# Mutating a minibinder against citrate lyase holo-[acyl-carrier protein] synthase

The target was citrate lyase holo-[acyl-carrier protein] synthase from Lactobacillaceae.

Target sequence: MTQSIFETGYEQDIAAVLNNRDQRSSLQKELMDKFVGQTVIATKLNIPGPIKNNDKIHQLFEWGNKQFLQMLESNDGFKTLDEIDWDLPTGPESFRVTSMSALQIKKIAIDFEDSSQIGRLFDIDVLNSEVDEGRPISRTELEMPVRNCLICDRPAKECARSRRHSVSDLQEKISSIYAKQFN

Starting binder: MDEEIMRLFDEAFEEMGLEGLPEEEKEEIREETMEEIDNASEDEPMEDMEEEILITMREILRARRRRRRRR

Folding the sequences together gives this model.
Amino acid sequence: MTQSIFETGYEQDIAAVLNNRDQRSSLQKELMDKFVGQTVIATKLNIPGPIKNNDKIHQLFEWGNKQFLQMLESNDGFKTLDEIDWDLPTGPESFRVTSMSALQIKKIAIDFEDSSQIGRLFDIDVLNSEVDEGRPISRTELEMPVRNCLICDRPAKECARSRRHSVSDLQEKISSIYAKQFN
Amino acid sequence: MDEEIMRLFDEAFEEMGLEGLPEEEKEEIREETMEEIDNASEDEPMEDMEEEILITMREILRARRRRRRRR
Repeated sequence: MTQSIFETGYEQDIAAVLNNRDQRSSLQKELMDKFVGQTVIATKLNIPGPIKNNDKIHQLFEWGNKQFLQMLESNDGFKTLDEIDWDLPTGPESFRVTSMSALQIKKIAIDFEDSSQIGRLFDIDVLNSEVDEGRPISRTELEMPVRNCLICDRPAKECARSRRHSVSDLQEKISSIYAKQFN
Repeated sequence: MDEEIMRLFDEAFEEMGLEGLPEEEKEEIREETMEEIDNASEDEPMEDMEEEILITMREILRARRRRRRRR
């Protein structure tokens, strides 16, 4: 039996989520405009339901983001040109600018996301104003496997469209991932 | 369209104050929204379908305001 990590925090309504999305898009554009031809890494969690941040969700983010940073730093060409961290009620986020190519960074990000259950909770966007008109790079552009459902082995998109899992089911899975790592 | 998905759209229209739109227009918006969700990159997290519908529907409505629709 796994205790829920969603018992604390402030519920975010859809207006707050949309405002956060607008703020993120604005910062991403600002960074791409300031660092033309450099790679912007926008790192966040994908958290179902209205509780998007609390001490335990933040702990998941800090652990995973540290693992991701270690993977980036293992590359001799990796260099951070700028870094901005958010700790908002809508979730923890990190933005980093690097001189490494967007394709190299996206491959590392996919490896991280696919390497662990905590990594699966991450949504890492990789953007460069000189690549795809600044749109985030996709896995299919790199001919890499699509993301699996959080709970089962079906493709995530197929599983979500069929509504096979409730928000409560997804939250229970995330609480299980937390417990496995930190309990 | 799945009955639960239809319920989510009904709630979304109500939340946005758009329950009074003509049913034909609501159908167009629902279809465009689901098409956009279906065409989204495989990298998009999609596990919270209610949230995804609300976000995507808002984006569709923004785009429609930029275009004139003739009847």

All structures here, and all verdicts on whether a mutation helped binding, were computed rather than measured.

## 1. E51I

The first variant put isoleucine in place of binder E51, a helix 3 residue that formed a salt bridge with target K52. The predicted call was reduced binding. The variant could not be placed reliably on the target, so its contacts were unknown. Isoleucine cannot pair with lysine, which was a plausible cost. The starting design remained the incumbent.

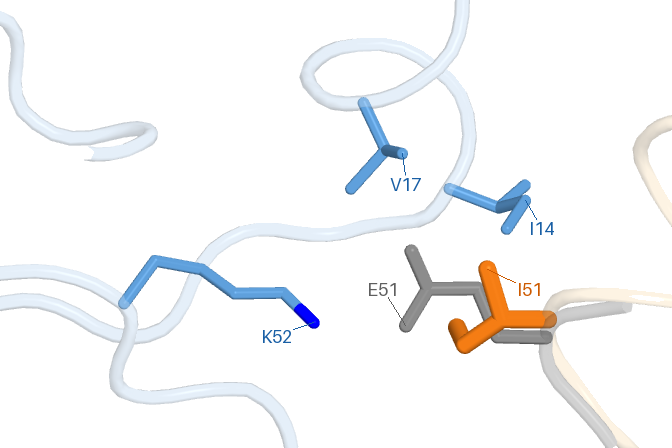
E51I laid onto the earlier design's pose near target I14, V17 and K52, with the old side chain gray, the new one orange and target residues blue. Only one of the repeated predictions is pictured each time, with dashes for its possible hydrogen bonds; the text follows the consensus of the predictions, so the two can differ.

## 2. E51L

Leucine went into the same position, again replacing the partner of target K52. Under E51L, the modelled interface became weaker, and again no dependable pose emerged. Leucine generally suits a helix better than isoleucine does, so the two losses together pointed toward the missing carboxylate. E51 stayed.

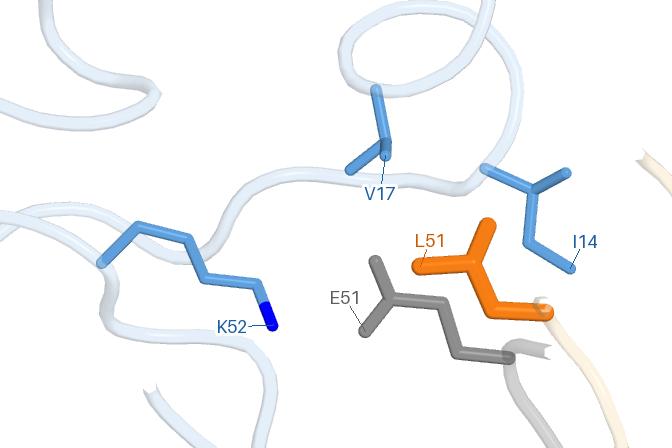
E51L with target I14, V17 and K52.

## 3. I55Q

Binder I55, one turn further along helix 3, rested against target I14, V17 and R21. Introduced into the incumbent, I55Q produced a predicted loss in binding. Its placement was too uncertain to read contacts from, but a polar amide probably made a poor substitute beside this largely nonpolar face of a target helix. The mutation was dropped.

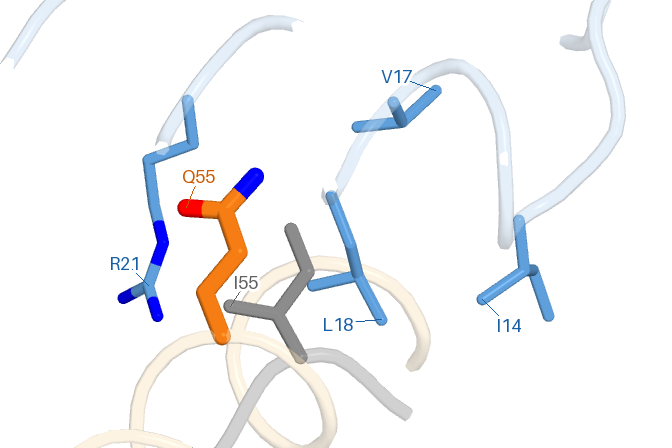
I55Q with target I14, V17, L18 and R21.

## 4. E47F

Binder E47, in the loop between helices 2 and 3, formed a salt bridge with target R120 and touched L170. The predicted interface after E47F was more stable, and this variant became the incumbent.

The phenylalanine lay against target A160. Nearby, binder S41, P45 and M46 picked up target K157, R147 and L170, respectively, although binder D43 lost its salt bridge to R139 and A40 its hydrogen bond to K157. Covering nonpolar surface with a ring was apparently worth more than the charge pairs given up.

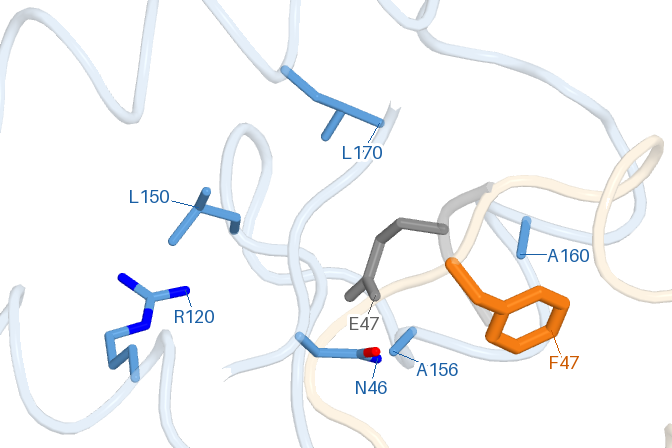
E47F with target N46, R120, L150, A156, A160 and L170.

## 5. P45I

In the same loop, binder P45 sat against target N46, D123 and R147. Following P45I, the complex was computed to be less stable. Isoleucine kept N46 and R147 but missed D123. Binder M46 also left target L150 and L170, while F47 gained N46 and P48. Proline's compact ring and restricted backbone may have set a loop shape that isoleucine could not hold, and P45 was retained.

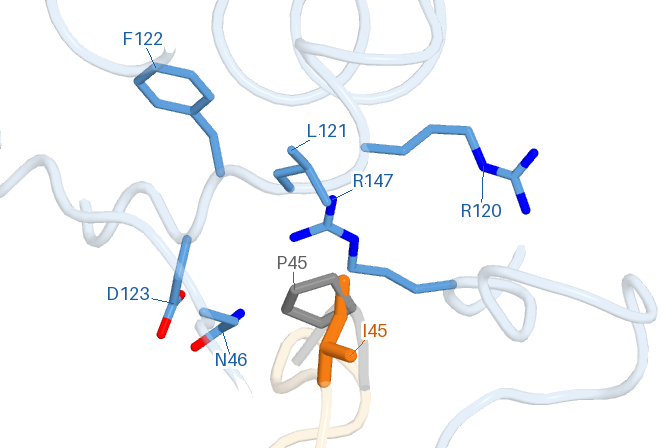
P45I with target N46, R120, L121, F122, D123 and R147.

## 6. L8M

Binder L8, in helix 1, leaned on target R163. L8M was expected to strengthen the complex, and it was carried forward.

Methionine touched the same arginine, perhaps fitting its long side chain more comfortably. The visible changes were in the binder loop: F47 moved off target A160 and gained N46, P48 and L121, while M46 lost L150 and L170. The contacts did not explain how a helix 1 mutation brought that about.

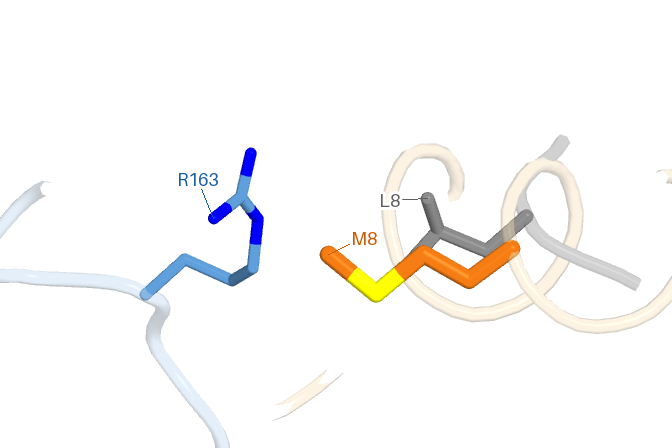
L8M with target R163.

## 7. R62V

This variant placed valine at binder R62, which formed a salt bridge from helix 3 to target D22. The predicted call was sharply reduced binding. Valine made no lasting contact with the target. Being short and uncharged, it could neither reach nor complement the aspartate, and its low helix propensity may have added to the cost. The incumbent kept R62.

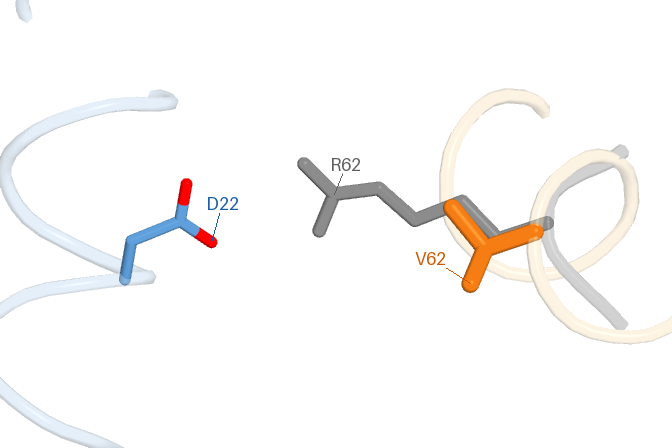
R62V with target D22.

## 8. P45W

In the incumbent, binder P45 nestled among target N46, F122, D123 and R147, with a backbone hydrogen bond to N46. Under P45W, the modelled interface became much weaker.

Tryptophan kept the hydrogen bond but lay against target K157 and A160 instead. Binder E42 and D43 both lost their hydrogen bonds to target R147. The indole was probably too large for the proline's niche and displaced the surrounding segment. As with isoleucine, losing proline's backbone restraint may also have mattered. P45 stayed.

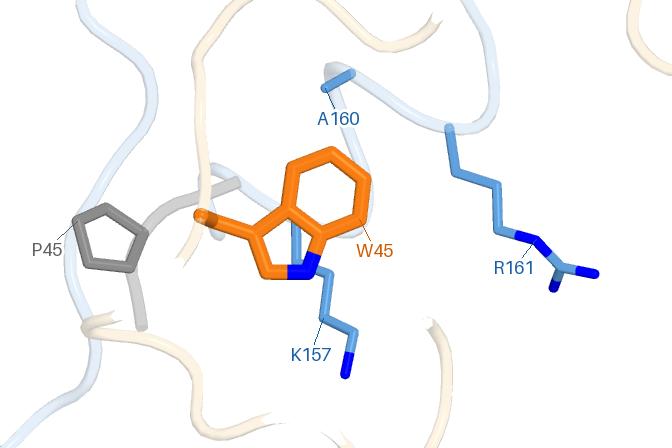
P45W with target K157, A160 and R161, the old binder laid onto the new pose.

## 9. F47I

By this point binder F47 contacted target N46, P48, L121, L150 and L170. Introduced into the incumbent, F47I produced a predicted loss in binding. The isoleucine reached only target A160, and binder M46 moved in against N46 and P48. Hydrophobicity alone seemed insufficient, since a smaller, branched side chain could not span the pocket as the ring had. F47 was kept.

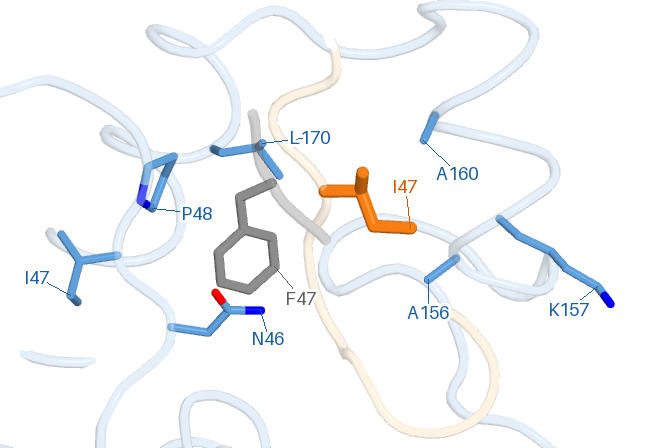
F47I with target N46, I47, P48, A156, K157, A160 and L170.

## 10. E15R

Binder E15, in helix 1, had no persistent contact with the target. The predicted interface after E15R was more stable, making this variant the new incumbent.

The arginine reached target I14, and binder D38 gained a contact with target K157. No new salt bridge appeared, so the benefit may have come from arginine's longer side chain covering the edge of the nonpolar patch. Removing a negative charge from a very acidic binder could also have helped.

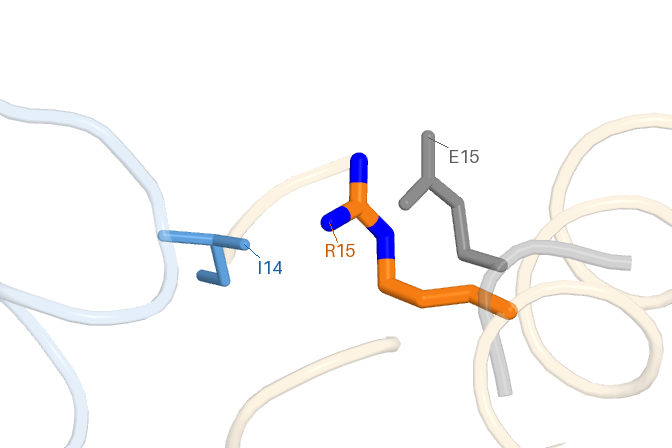
E15R with target I14.

## 11. R58L

Binder R58, in helix 3, touched target L18 and formed a salt bridge with D22, while sitting close to the like-charged R21. Following R58L, the complex was computed to be less stable.

Leucine contacted target I14 and L18, and binder E52 found a salt bridge with R21. However, the pairing with D22 was gone, and some helix 2 contacts with target V146, K157 and R161 fell away. Arginine probably suited this spot because it served both the nonpolar L18 and the acidic D22, and it was retained.

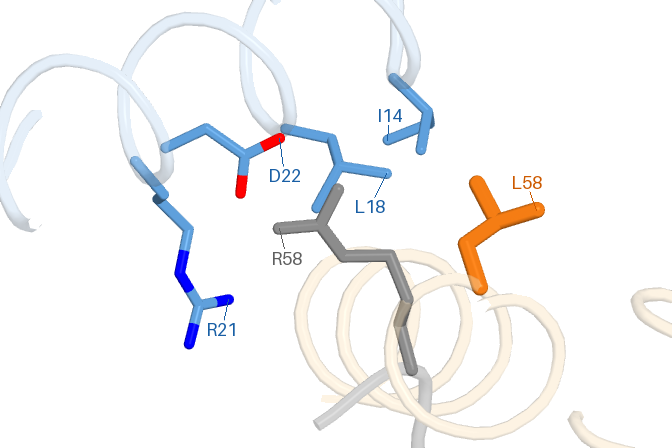
R58L with target I14, L18, R21 and D22.

## 12. I55L

Binder I55, now resting on target V17, L18 and R21, was swapped for its isomer. I55L was expected to weaken the complex substantially.

Leucine kept those partners and added target I14, so the local contacts did not account for the loss. In the loop, though, binder E44 lost target D123, and P45 lost F122 and its hydrogen bond to N46. Different branching may have shifted how the whole binder sat. Together with I55Q, this suggested a need for both nonpolar character and isoleucine's shape. I55 stayed.

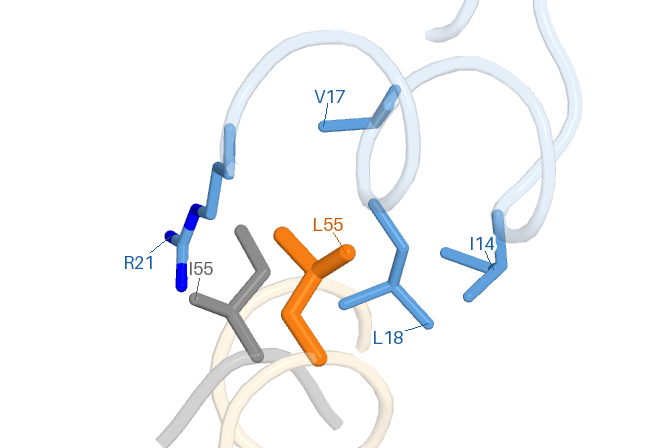
I55L with target I14, V17, L18 and R21.

## 13. I5M

Methionine replaced binder I5, which touched target R161 from helix 1. The predicted call was essentially no change in binding. The methionine contacted target R163 instead, as did binder M49. Trading one arginine neighbor for another apparently came out even, and the incumbent kept I5.

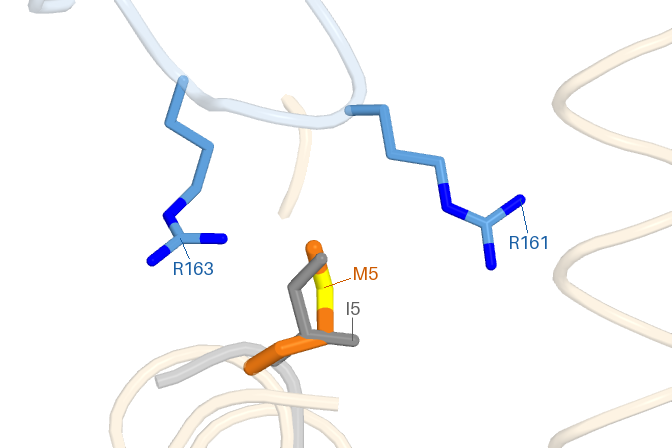
I5M with target R161 and R163.

## 14. F47R

This variant put arginine at binder F47, whose ring lay among target N46, P48, L121, L150 and L170. Under F47R, the modelled interface became far weaker.

Arginine touched only target A160, and binder D43, E44 and P45 lost interactions with target R147, D123 and N46, respectively. A positive charge was probably unwelcome in a mostly nonpolar pocket near target R120. Phenylalanine, having fared better than glutamate, isoleucine and arginine, remained.

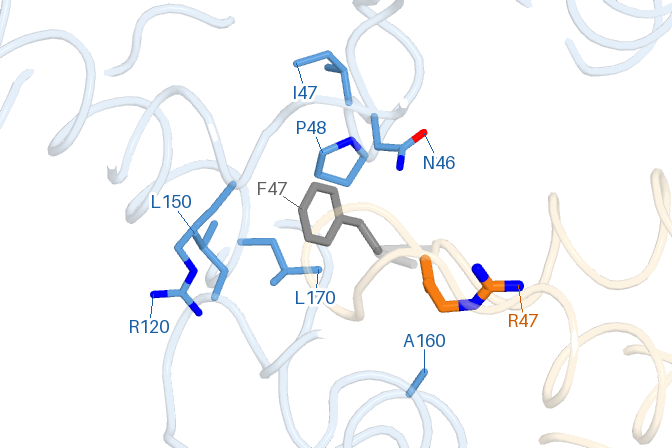
F47R with target N46, I47, P48, R120, L150, A160 and L170.

## 15. M46G

Binder M46, between P45 and F47 in the loop, held no consistent target contact in the incumbent. Introduced there, M46G produced a large predicted loss in binding.

Glycine only grazed target N46 and A160. Binder P45 lost target F122 and D123, and binder E51 lost V17. The methionine's role was probably structural, with glycine leaving the loop too flexible to present its neighbors well. The mutation was discarded.

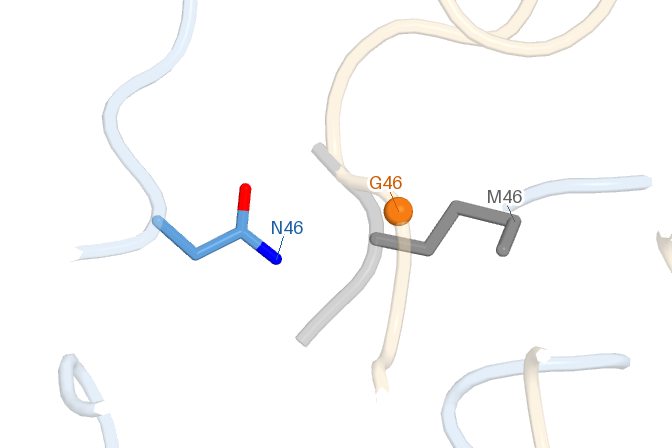
M46G with target N46.

## 16. E42D

Binder E42, at the end of helix 2, lay against target V146 and shared a backbone-to-backbone hydrogen bond with R147. The predicted interface after E42D was much less stable.

Aspartate preserved both interactions and added a salt bridge to target K157. Yet binder D38 lost its contact with K157, E44 lost D123, and P45 lost its hydrogen bond to N46, while M46 moved onto target N46, P48 and L150. The shorter side chain, less favorable in a helix, may have disturbed the entry into the loop. E42 was kept.

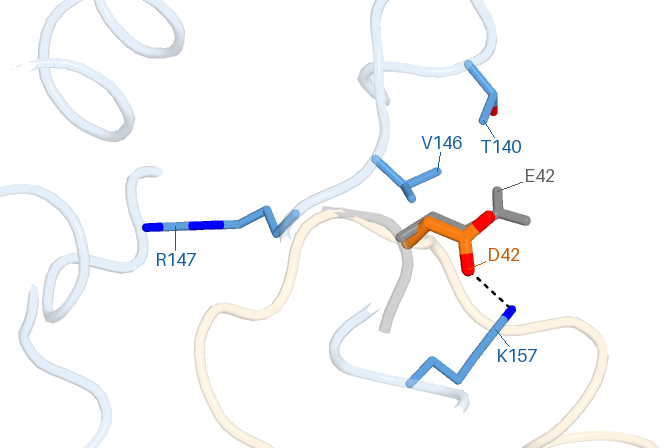
E42D with target T140, V146, R147 and K157.

## What the predictions favor for this target

The best design carried L8M, E15R and E47F. It had a confidently modelled interface and was predicted to bind far better than the starting design.

Final binder: MDEEIMRMFDEAFERMGLEGLPEEEKEEIREETMEEIDNASEDEPMFDMEEEILITMREILRARRRRRRRR

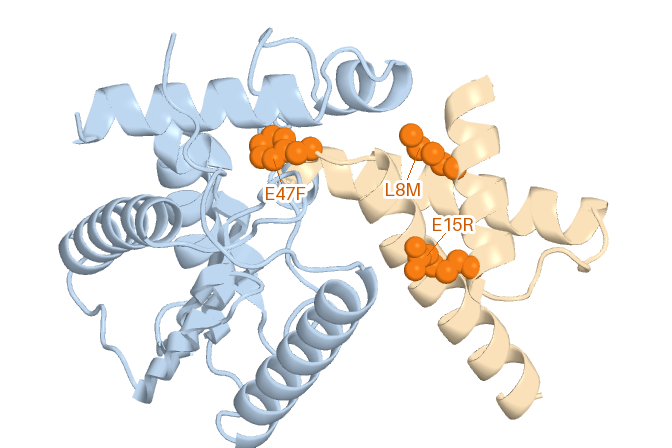
The whole final complex, with the target pale blue, the binder pale orange and side chains that differ from the start as orange spheres.

In the binder loop, the predictions favored proline at 45, against target N46, F122, D123 and R147, and phenylalanine at 47, in the pocket lined by P48, L121, L150 and L170. Methionine was preferred to glycine at 46, and glutamate to aspartate at 42. Binder D43 paired with target K106 and D38 with R161, though neither was tested by mutation.

On helix 3, they favored isoleucine at 55, against target V17, L18 and R21, flanked by complementary charges: glutamate at 51 for target K52, and arginines at 58 and 62 for D22. On helix 1, they favored methionine at 8 beside target R163 and arginine at 15 beside I14, while position 5 accepted isoleucine or methionine.

The changes to avoid were nonpolar replacements for those helix 3 salt bridges, a charged or smaller residue at 47, and mutations that unsettled the stretch from 42 to 47. Even conservative swaps such as I55L and E42D, which gained local contacts, came with losses in that loop and much weaker predicted binding.